# Designing a minibinder against an ADF-H domain

## The starting design

The starting design is a helical minibinder of 86 residues, modelled against an ADF-H domain-containing protein from Rhabditida.

Target: MQQFRFSKSRNTNALILKIDRNDQKLLIDERLEDCTIEEICDELPSQQPRYILISYKLTHSDGRESFPLCLIFYTPSDCCPDVQMLYAGSRNNLVRECQLTRSIEIREVEELTQELLDSKMN

Starting binder: GSEDEEDAREEIEQAIKLFMAIFRLVGKFSKSKKEREQAYEIVIDIIELLLSVDEDKDAALSLLEKYADDEVSELVKEAIEYVRNN

Structure prediction before any mutation:
Amino acid sequence: MQQFRFSKSRNTNALILKIDRNDQKLLIDERLEDCTIEEICDELPSQQPRYILISYKLTHSDGRESFPLCLIFYTPSDCCPDVQMLYAGSRNNLVRECQLTRSIEIREVEELTQELLDSKMN
Amino acid sequence: GSEDEEDAREEIEQAIKLFMAIFRLVGKFSKSKKEREQAYEIVIDIIELLLSVDEDKDAALSLLEKYADDEVSELVKEAIEYVRNN
């Protein structure tokens, strides 16, 4: 049973998106609620790209907290060329349609860290 | 303070613009009844993600309706109705 969530998360929320190879449609791969960044990394396949829509806690220097939302393009170098082109094409469509202001590209799972997010979203 | 409320509203508006772009991509591939049901589920999940970070749920949903153009308005309306009733 799915309920509308009102409680504030102390951790991160994420939607991991994939593209179906056969029909090129965008699909939910995983929904991670009240998770850690390490848990998100554990769900990323080593040789397949993903898009990650993430909400994480940002603590500002004045002590104020916010929960910015951003889109991460995970494009591992080891994936098949056909798969790389599929995700690049869909990324180009997304960029054309939406004028992204908060996006990050990573090539290795290990790049997805609190430090990276803080540096890009500060 | 009112300055804190204004900053939080700006963050929500930026997130909503990103979500509308995603909704347009999802909607473009949703021609059959099955594809539409899949698109609807993605839209609901993204709306729930937005609501996990915004304390004023009704204001956030109203803003989503405001930013939904003709291309995505049906999917957004249906998803918001589901969220409000569940």
């Amino acid at each position: 049973m799915q309920q509308f969530r009102f409680s504030k998360s102390r951790n991160t929320n994420a939607l991991i998106l994939k593209i179906d190879r056969n029909d090129q449609k965008l699909l939910i791969d995983e929904r991670l609620e009240d998770c850690t960044i390490e848990e998100i990394c554990d769900e990323l396949p080593s040789q397949q790209p993903r898009y990650i829509l993430i909400s994480y806690k940002l603590t500002h220097s004045d002590g104020r907290e916010s929960f910015p939302l951003c889109l991460i393009f995970y494009t591992p170098s080891d994936c098949c060329p056909d798969v790389q082109m599929l995700y690049a094409g869909s990324r180009n469509n997304l960029v054309r349609e939406c004028q992204l202001t908060r996006s990050i590209e990573i090539r290795e799972v290990e790049e997805l860290t609190q430090e990276l997010l803080d540096s890009k979203m500060n | 303070g009112s300055e804190d409320e204004e900053d939080a509203r700006e963050e929500i508006e930026q997130a909503i613009k990103l979500f509308m772009a995603i909704f347009r991509l999802v909607g473009k591939f949703s021609k059959s009844k099955k594809e539409r049901e899949q698109a609807y589920e993605i839209v609901i999940d993204i709306i729930e993600l937005l609501l996990s970070v915004d304390e004023d749920k009704d204001a956030a949903l109203s803003l989503l309706e405001k930013y939904a153009d003709d291309e995505v308005s049906e999917l957004v309306k249906e998803a918001i109705e589901y969220v409000r009733n569940n």

The binder lays its first two helices across the target's strands. On helix 1, Ala15, Leu18 and Phe19 cover a hydrophobic patch formed by target Leu53, Leu69, Leu71 and Leu100. On helix 2, Ile42, Ile46 and Leu49 extend this cover toward target Leu15 and Ile28. Salt bridges to target Lys25, Arg31 and Arg102 border the patch.

All structures and binding effects described here are computed, and none has been measured. Each variant is built on the best design so far, and its mutations are carried forward only if it improves on that design.

## Helix 1 and the end of helix 2

Binder Leu25, on helix 1, rests against Leu94 in a target helix. The Leu25→Gln variant shows better predicted binding and becomes the best design so far. Gln25 hydrogen-bonds to target Ser90, while at target Lys25 a hydrogen bond from binder Gln38 replaces the salt bridge from Glu35. The site mixes polar and nonpolar groups, which probably suits an amide on a flexible stem.

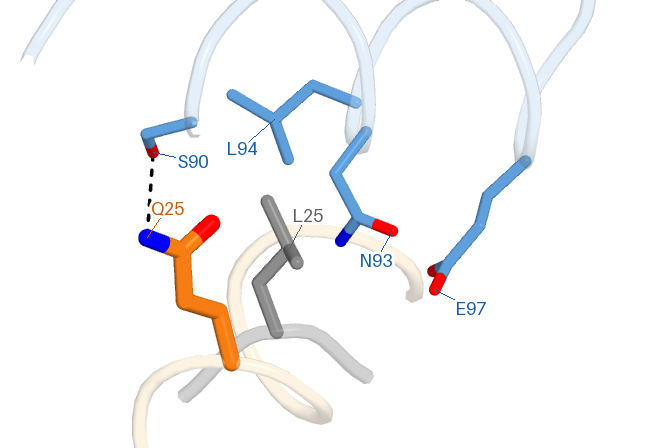
Leu25→Gln near target Ser90 and Leu94, with the old side chain gray, the new one orange and target residues blue. Each close-up shows one of several predicted models, with close polar atoms joined by dashes; only those that persist from model to model count as bonds in the text.

Asp4→Asn + Ser52→Asp alters both helices. Binder Asp4 pairs with target Arg64 but lies near the like-charged Asp62, and binder Ser52 grazes target Phe6, Lys8 and Asn13. The pair is predicted to leave a far poorer binder, with no reliable placement on the target. Losing the salt bridge or adding charge at position 52 could be responsible.

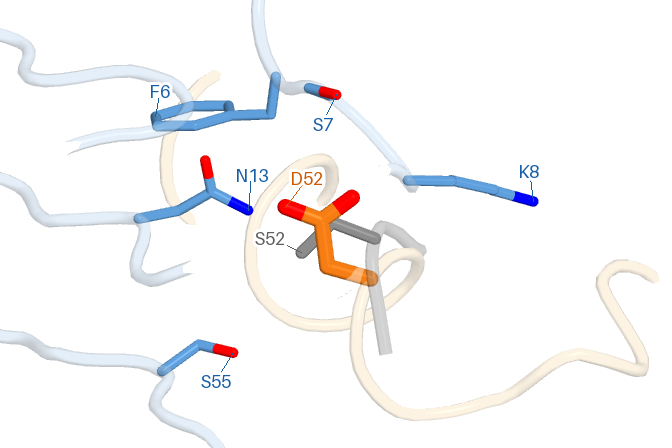
Ser52→Asp, overlaid on the earlier pose, near target Phe6, Lys8 and Asn13.

Asp4→Asn + Leu18→Gly + Ser52→Ile revisits those positions and adds binder Leu18, which touches target Leu71, Cys98 and Leu100. The target is expected to associate much less readily with this variant, and no convincing complex emerges. Glycine removes a hydrophobic side chain and tends to destabilize helices, making it a plausible but unproven cause.

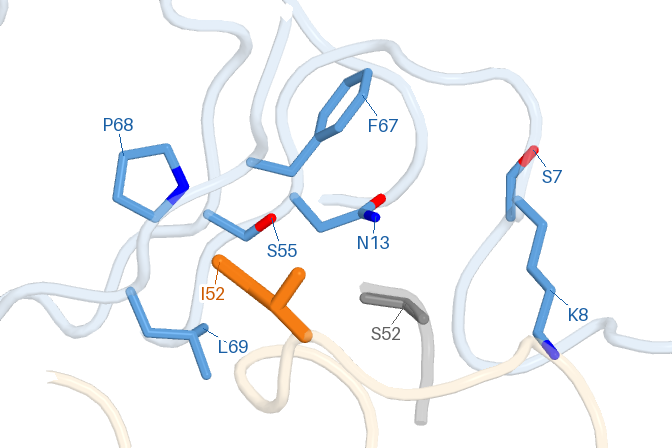
Ser52→Ile, overlaid on the earlier pose, near target Asn13, Ser55 and Phe67.

## Along helix 2

Binder Glu35 sits near the like-charged target Asp23, Glu48 lies against target Phe6, and Leu50 skims target Leu69. If the binder undergoes Glu35→Asp + Glu48→Gln + Leu50→Arg, its complex is predicted to form less readily. The binder shifts: Gln48 meets target Phe4 and Lys8, Asp35 only brushes target Leu27, and Arg50 finds no lasting partner. The shift may be costly because it parts binder Phe19 from target Leu69 and binder Gln25 from target Ser90.

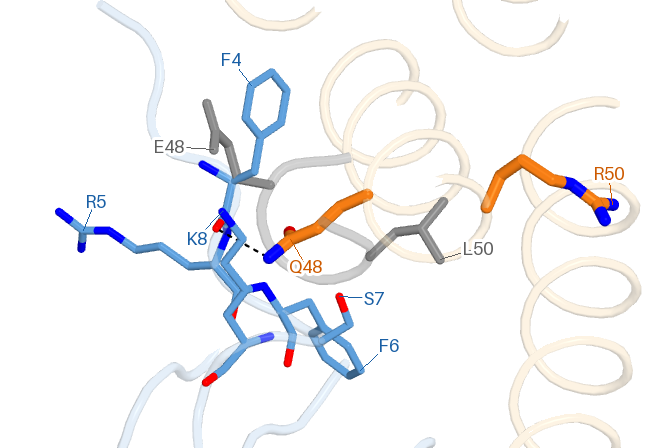
Glu48→Gln + Leu50→Arg near target Phe4, Phe6 and Lys8, with the old binder overlaid on the new pose.

Binder Leu51 makes a backbone hydrogen bond to target Lys8. For Leu51→Glu, the prediction is a much worse binder with no dependable pose. Glutamate could make the same backbone bond, so that contact does not explain the result. The leucine may instead support the binder's own fold.

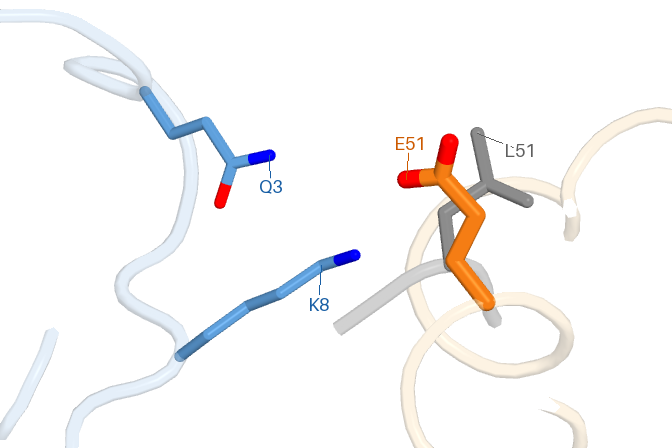
Leu51→Glu, overlaid on the earlier pose, near target Gln3 and Lys8.

Binder Gln25 bonds to target Ser90, and binder Ile46 contacts target Leu53. The Gln25→Thr + Ile46→Gln variant shows far poorer predicted binding and cannot be placed with confidence. Threonine may be too short to reach the serine, while glutamine brings a polar group into the hydrophobic patch. Either could account for the loss.

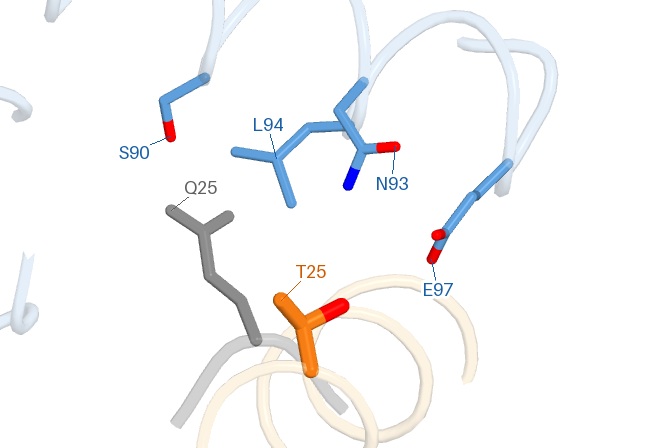
Gln25→Thr, overlaid on the earlier pose, near target Ser90 and Leu94.

Glu41→Trp + Glu48→Phe replaces two binder acids, the first grazing target Ile28 and Arg31 and the second touching target Phe6. These mutations are predicted to leave a much poorer binder, whose position is uncertain. Large aromatic rings may fit badly along this partly charged edge.

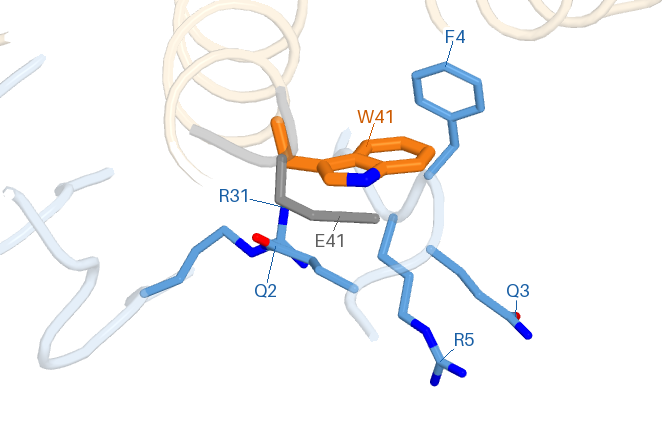
Glu41→Trp near target Gln3, Phe4 and Arg31.

## Helix 1 and the adjoining loop

Gln14→Glu + Leu18→Ile + Ser30→Asn spans the binder's helix and loop. Gln14 lightly touches target residues 98–101, Leu18 meets target Leu71, Cys98 and Leu100, and Ser30 has no regular partner. The target is expected to associate more readily with this variant, so all three mutations are kept.

Glu14 hydrogen-bonds to target Thr101 and lies against Arg102, a natural neighbor for an acid. Ile18 contacts target Leu53, Leu69, Cys70 and Leu71, and Asn30 bonds to the backbone of target Leu26. Binder Asp7 also gains a salt bridge to target Arg64. Any of these may contribute.

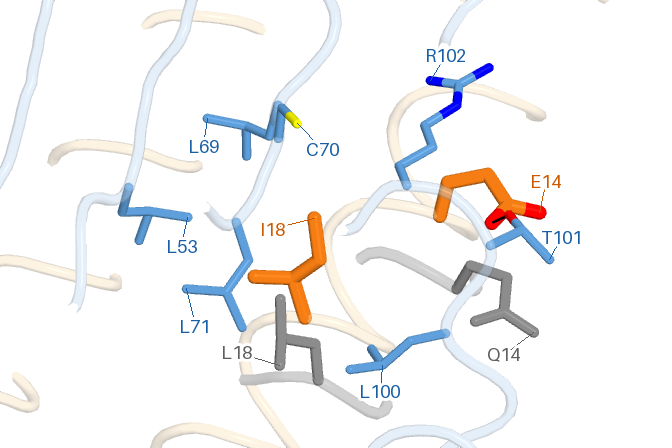
Leu18→Ile + Gln14→Glu near target Leu69, Leu71, Thr101 and Arg102.

Binder Gln25 now hydrogen-bonds to target Tyr51 and Ser90, while binder Phe29 covers target Ile19, Gln24 and Lys25. With Gln25→Phe + Phe29→Ala, the complex is predicted to form less readily. Phe25 reaches target Ile19, Leu26, Ser90 and Leu94 but cannot make the amide's hydrogen bonds, and Ala29 retains only target Lys25. The new ring apparently fails to make up for the combined losses.

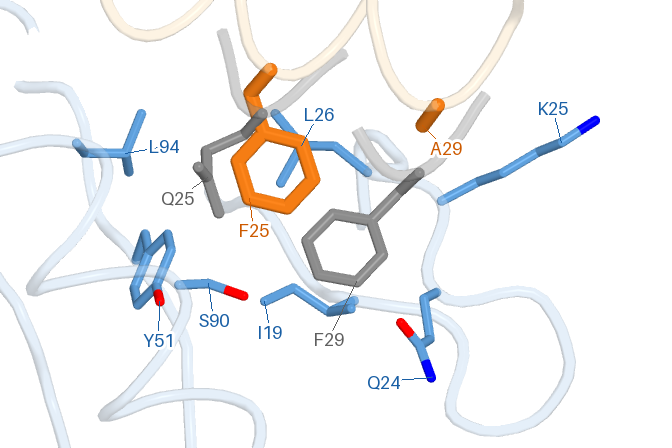
Gln25→Phe + Phe29→Ala near target Ile19, Lys25, Ser90 and Leu94.

Binder Lys17 leans on target Gln99, and binder Ile22 on target Leu17 and Leu71. Lys17→Glu + Ile22→Leu gives a better binder in the model, and both mutations are carried forward. Glu17 touches target Cys98, Leu22 bridges target Leu53 and Leu94, and binder Val26 regains contact with target Leu26. Leucine's shape may fit better between strand and helix, although its effect cannot be separated from the charge reversal.

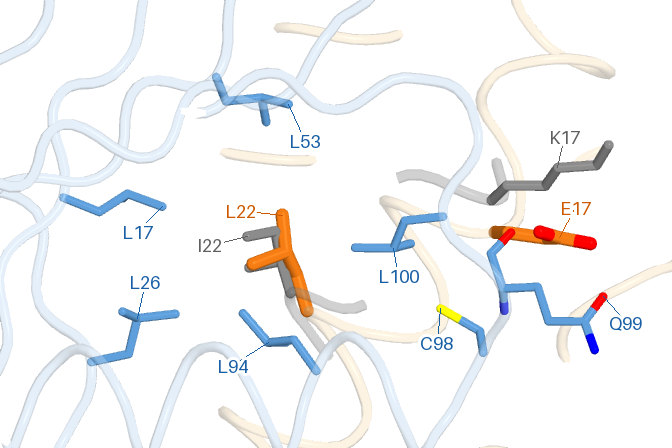
Ile22→Leu + Lys17→Glu near target Leu53, Leu94 and Cys98.

## The target's leucine patch and its edges

Binder Val53, on helix 2, sits against target Leu69. The Val53→Ala variant shows poorer predicted binding. Ala53 touches target Phe67 and makes a backbone hydrogen bond to Arg10, but no longer reaches Leu69. Binder Ile18 also loses target Leu71. Valine's extra bulk probably helps seat the binder on the patch.

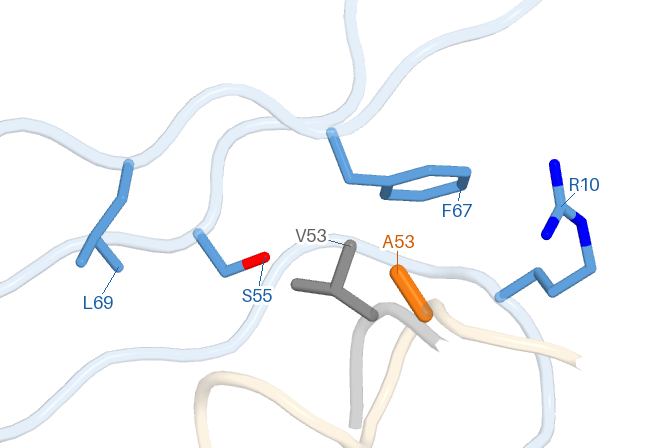
Val53→Ala near target Arg10, Phe67 and Leu69.

Binder Glu11 forms a salt bridge with target Arg102, Ile18 contacts target Cys70, Leu71 and Arg102, and Ser52 hydrogen-bonds to target Asn13. Glu11→Val + Ile18→Ala + Ser52→Asp is predicted to leave a far poorer binder without a credible pose. Charge pairing, packing and hydrogen bonding are all put at risk together, so no single cause can be assigned.

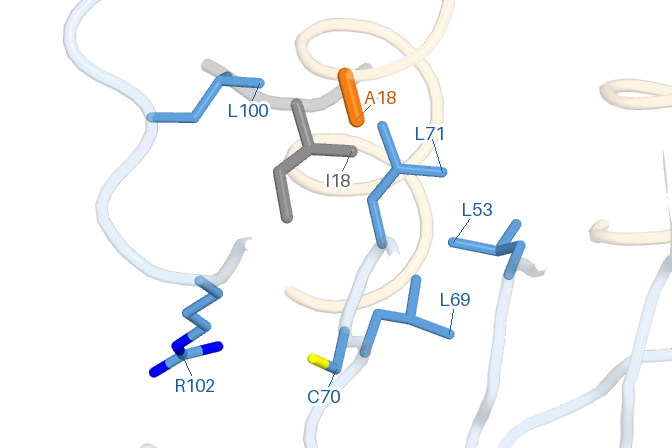
Ile18→Ala near target Leu69, Cys70, Leu71 and Arg102.

Val26→Gln + Tyr67→Met changes a binder valine that touches target Leu26 and a helix 3 tyrosine with no consistent target contact. The target is expected to associate far less readily with this variant, and the model settles on no clear arrangement. Glutamine may suit the leucine poorly, or losing the tyrosine may disturb the binder's fold.

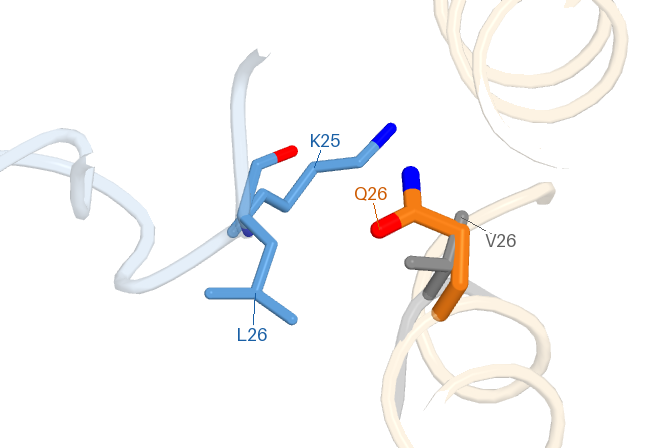
Val26→Gln near target Lys25 and Leu26.

Val53→Ala + Lys66→Gln again shortens the binder's contact with target Leu69 and also changes a helix 3 lysine that has no regular target partner. The complex is predicted to form much less readily. Ala53 again meets target Arg10 and Phe67, Gln66 remains uninvolved, and binder Glu11 loses its salt bridge to target Arg102. The drop exceeds that of Val53→Ala alone, suggesting an indirect cost from Lys66→Gln that its contacts do not explain.

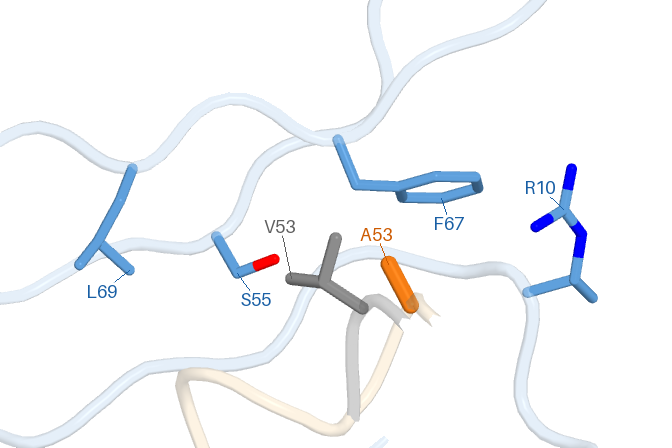
Val53→Ala beside target Ser55, Phe67 and Leu69.

## Around target Lys25 and Leu26

In the best design so far, binder Gln25 lies against target Leu26 and Leu94, and binder Ile46 against target Leu53. Gln25→Phe + Ile46→Met brings about no appreciable change in predicted binding and is not adopted. Phe25 spreads across target Ile19, Leu26, Leu94 and nearby helix residues, while Met46 turns to target Leu17. Broader packing may offset the loss of the salt bridge between binder Glu11 and target Arg102.

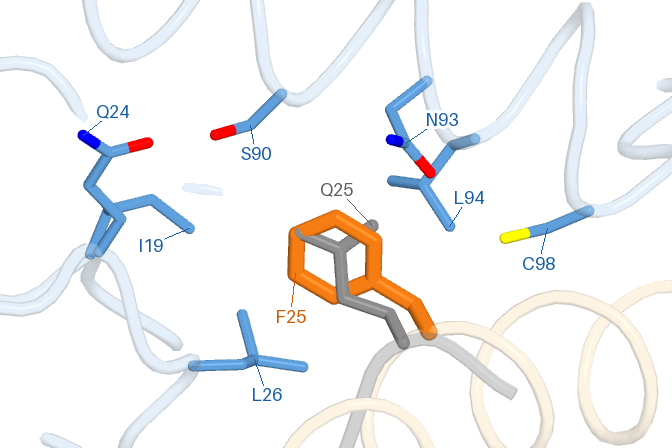
Gln25→Phe near target Ile19, Leu26, Leu94 and Cys98.

Binder Glu17 touches target Cys98, while binder Phe29 and Glu35 both engage target Lys25, the latter through a salt bridge. The Glu17→Arg + Phe29→Ala + Glu35→Asp variant shows much poorer predicted binding. Ala29 and Asp35 keep those contacts, but Arg17 only skims target residues 98–101, and binder Glu11 and Ile18 lose their hold on target Arg102. Added positive charge near that arginine may contribute, as may removal of the ring.

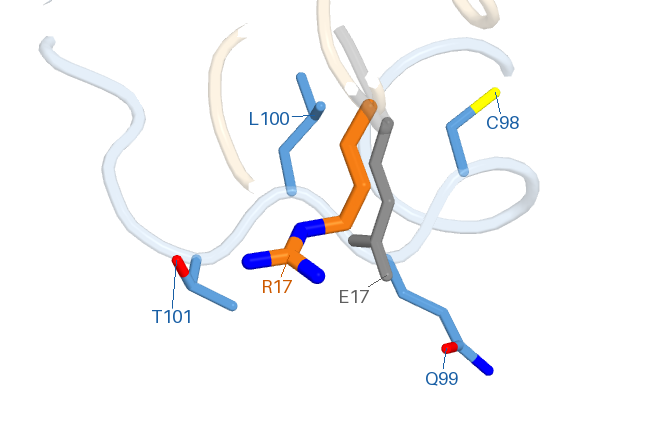
Glu17→Arg near target Cys98, Gln99, Leu100 and Thr101.

Binder Val26 and Phe29 rest on target Leu26 and Lys25, respectively. Val26→Gln + Phe29→Ala is predicted to leave a far poorer binder. Gln26 hydrogen-bonds to the backbone of target Leu26, and the backbone of Ala29 bonds to target Lys25, but binder Glu35 loses its salt bridge. The new polar bonds seem a poor exchange for nonpolar packing.

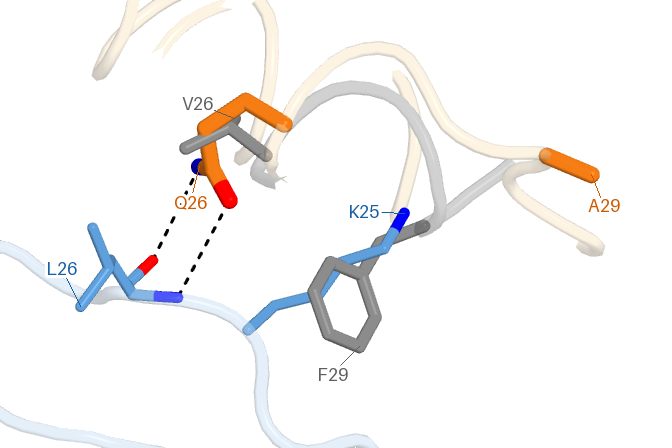
Phe29→Ala + Val26→Gln near target Lys25 and Leu26, with the old binder overlaid on the new pose.

## The interface as a whole

The best design overall carries Gln14→Glu + Lys17→Glu + Leu18→Ile + Ile22→Leu + Leu25→Gln + Ser30→Asn. It has a confidently modelled interface and is predicted to bind far better than the starting design.

Final binder: GSEDEEDAREEIEEAIEIFMALFRQVGKFNKSKKEREQAYEIVIDIIELLLSVDEDKDAALSLLEKYADDEVSELVKEAIEYVRNN

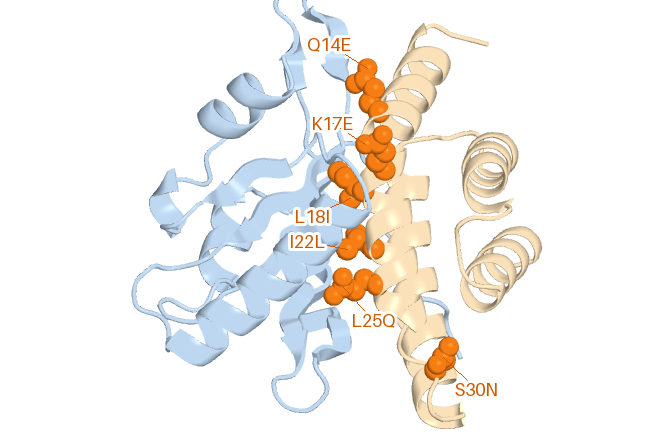
The final complex, with the target pale blue, the binder pale orange and side chains that differ from the start shown as orange spheres.

The predictions favor a hydrophobic center. Binder Ile18, Phe19, Leu22, Ile46, Leu49 and Val53 cover the target's strands around Leu15, Leu53, Leu69 and Leu71, while binder Val26 and Phe29 cover target Leu26 and Lys25. At binder position 25, glutamine is preferred to leucine, and phenylalanine is tolerated alongside Met46.

Around that center, the favored design sets acids against the target's basic residues: Asp7 with Arg64, Glu11 and Glu14 with Arg102, Glu35 with Lys25, and Asp45 with Arg31.

The predictions argue most directly against alanine at binder position 53 and glutamate at 51. Evidence from combined mutations, which is less certain, also discourages shrinking binder residues 18 or 29, placing glutamine at 26 or 46, replacing Ser52 with aspartate or isoleucine, and putting aromatic rings at both 41 and 48.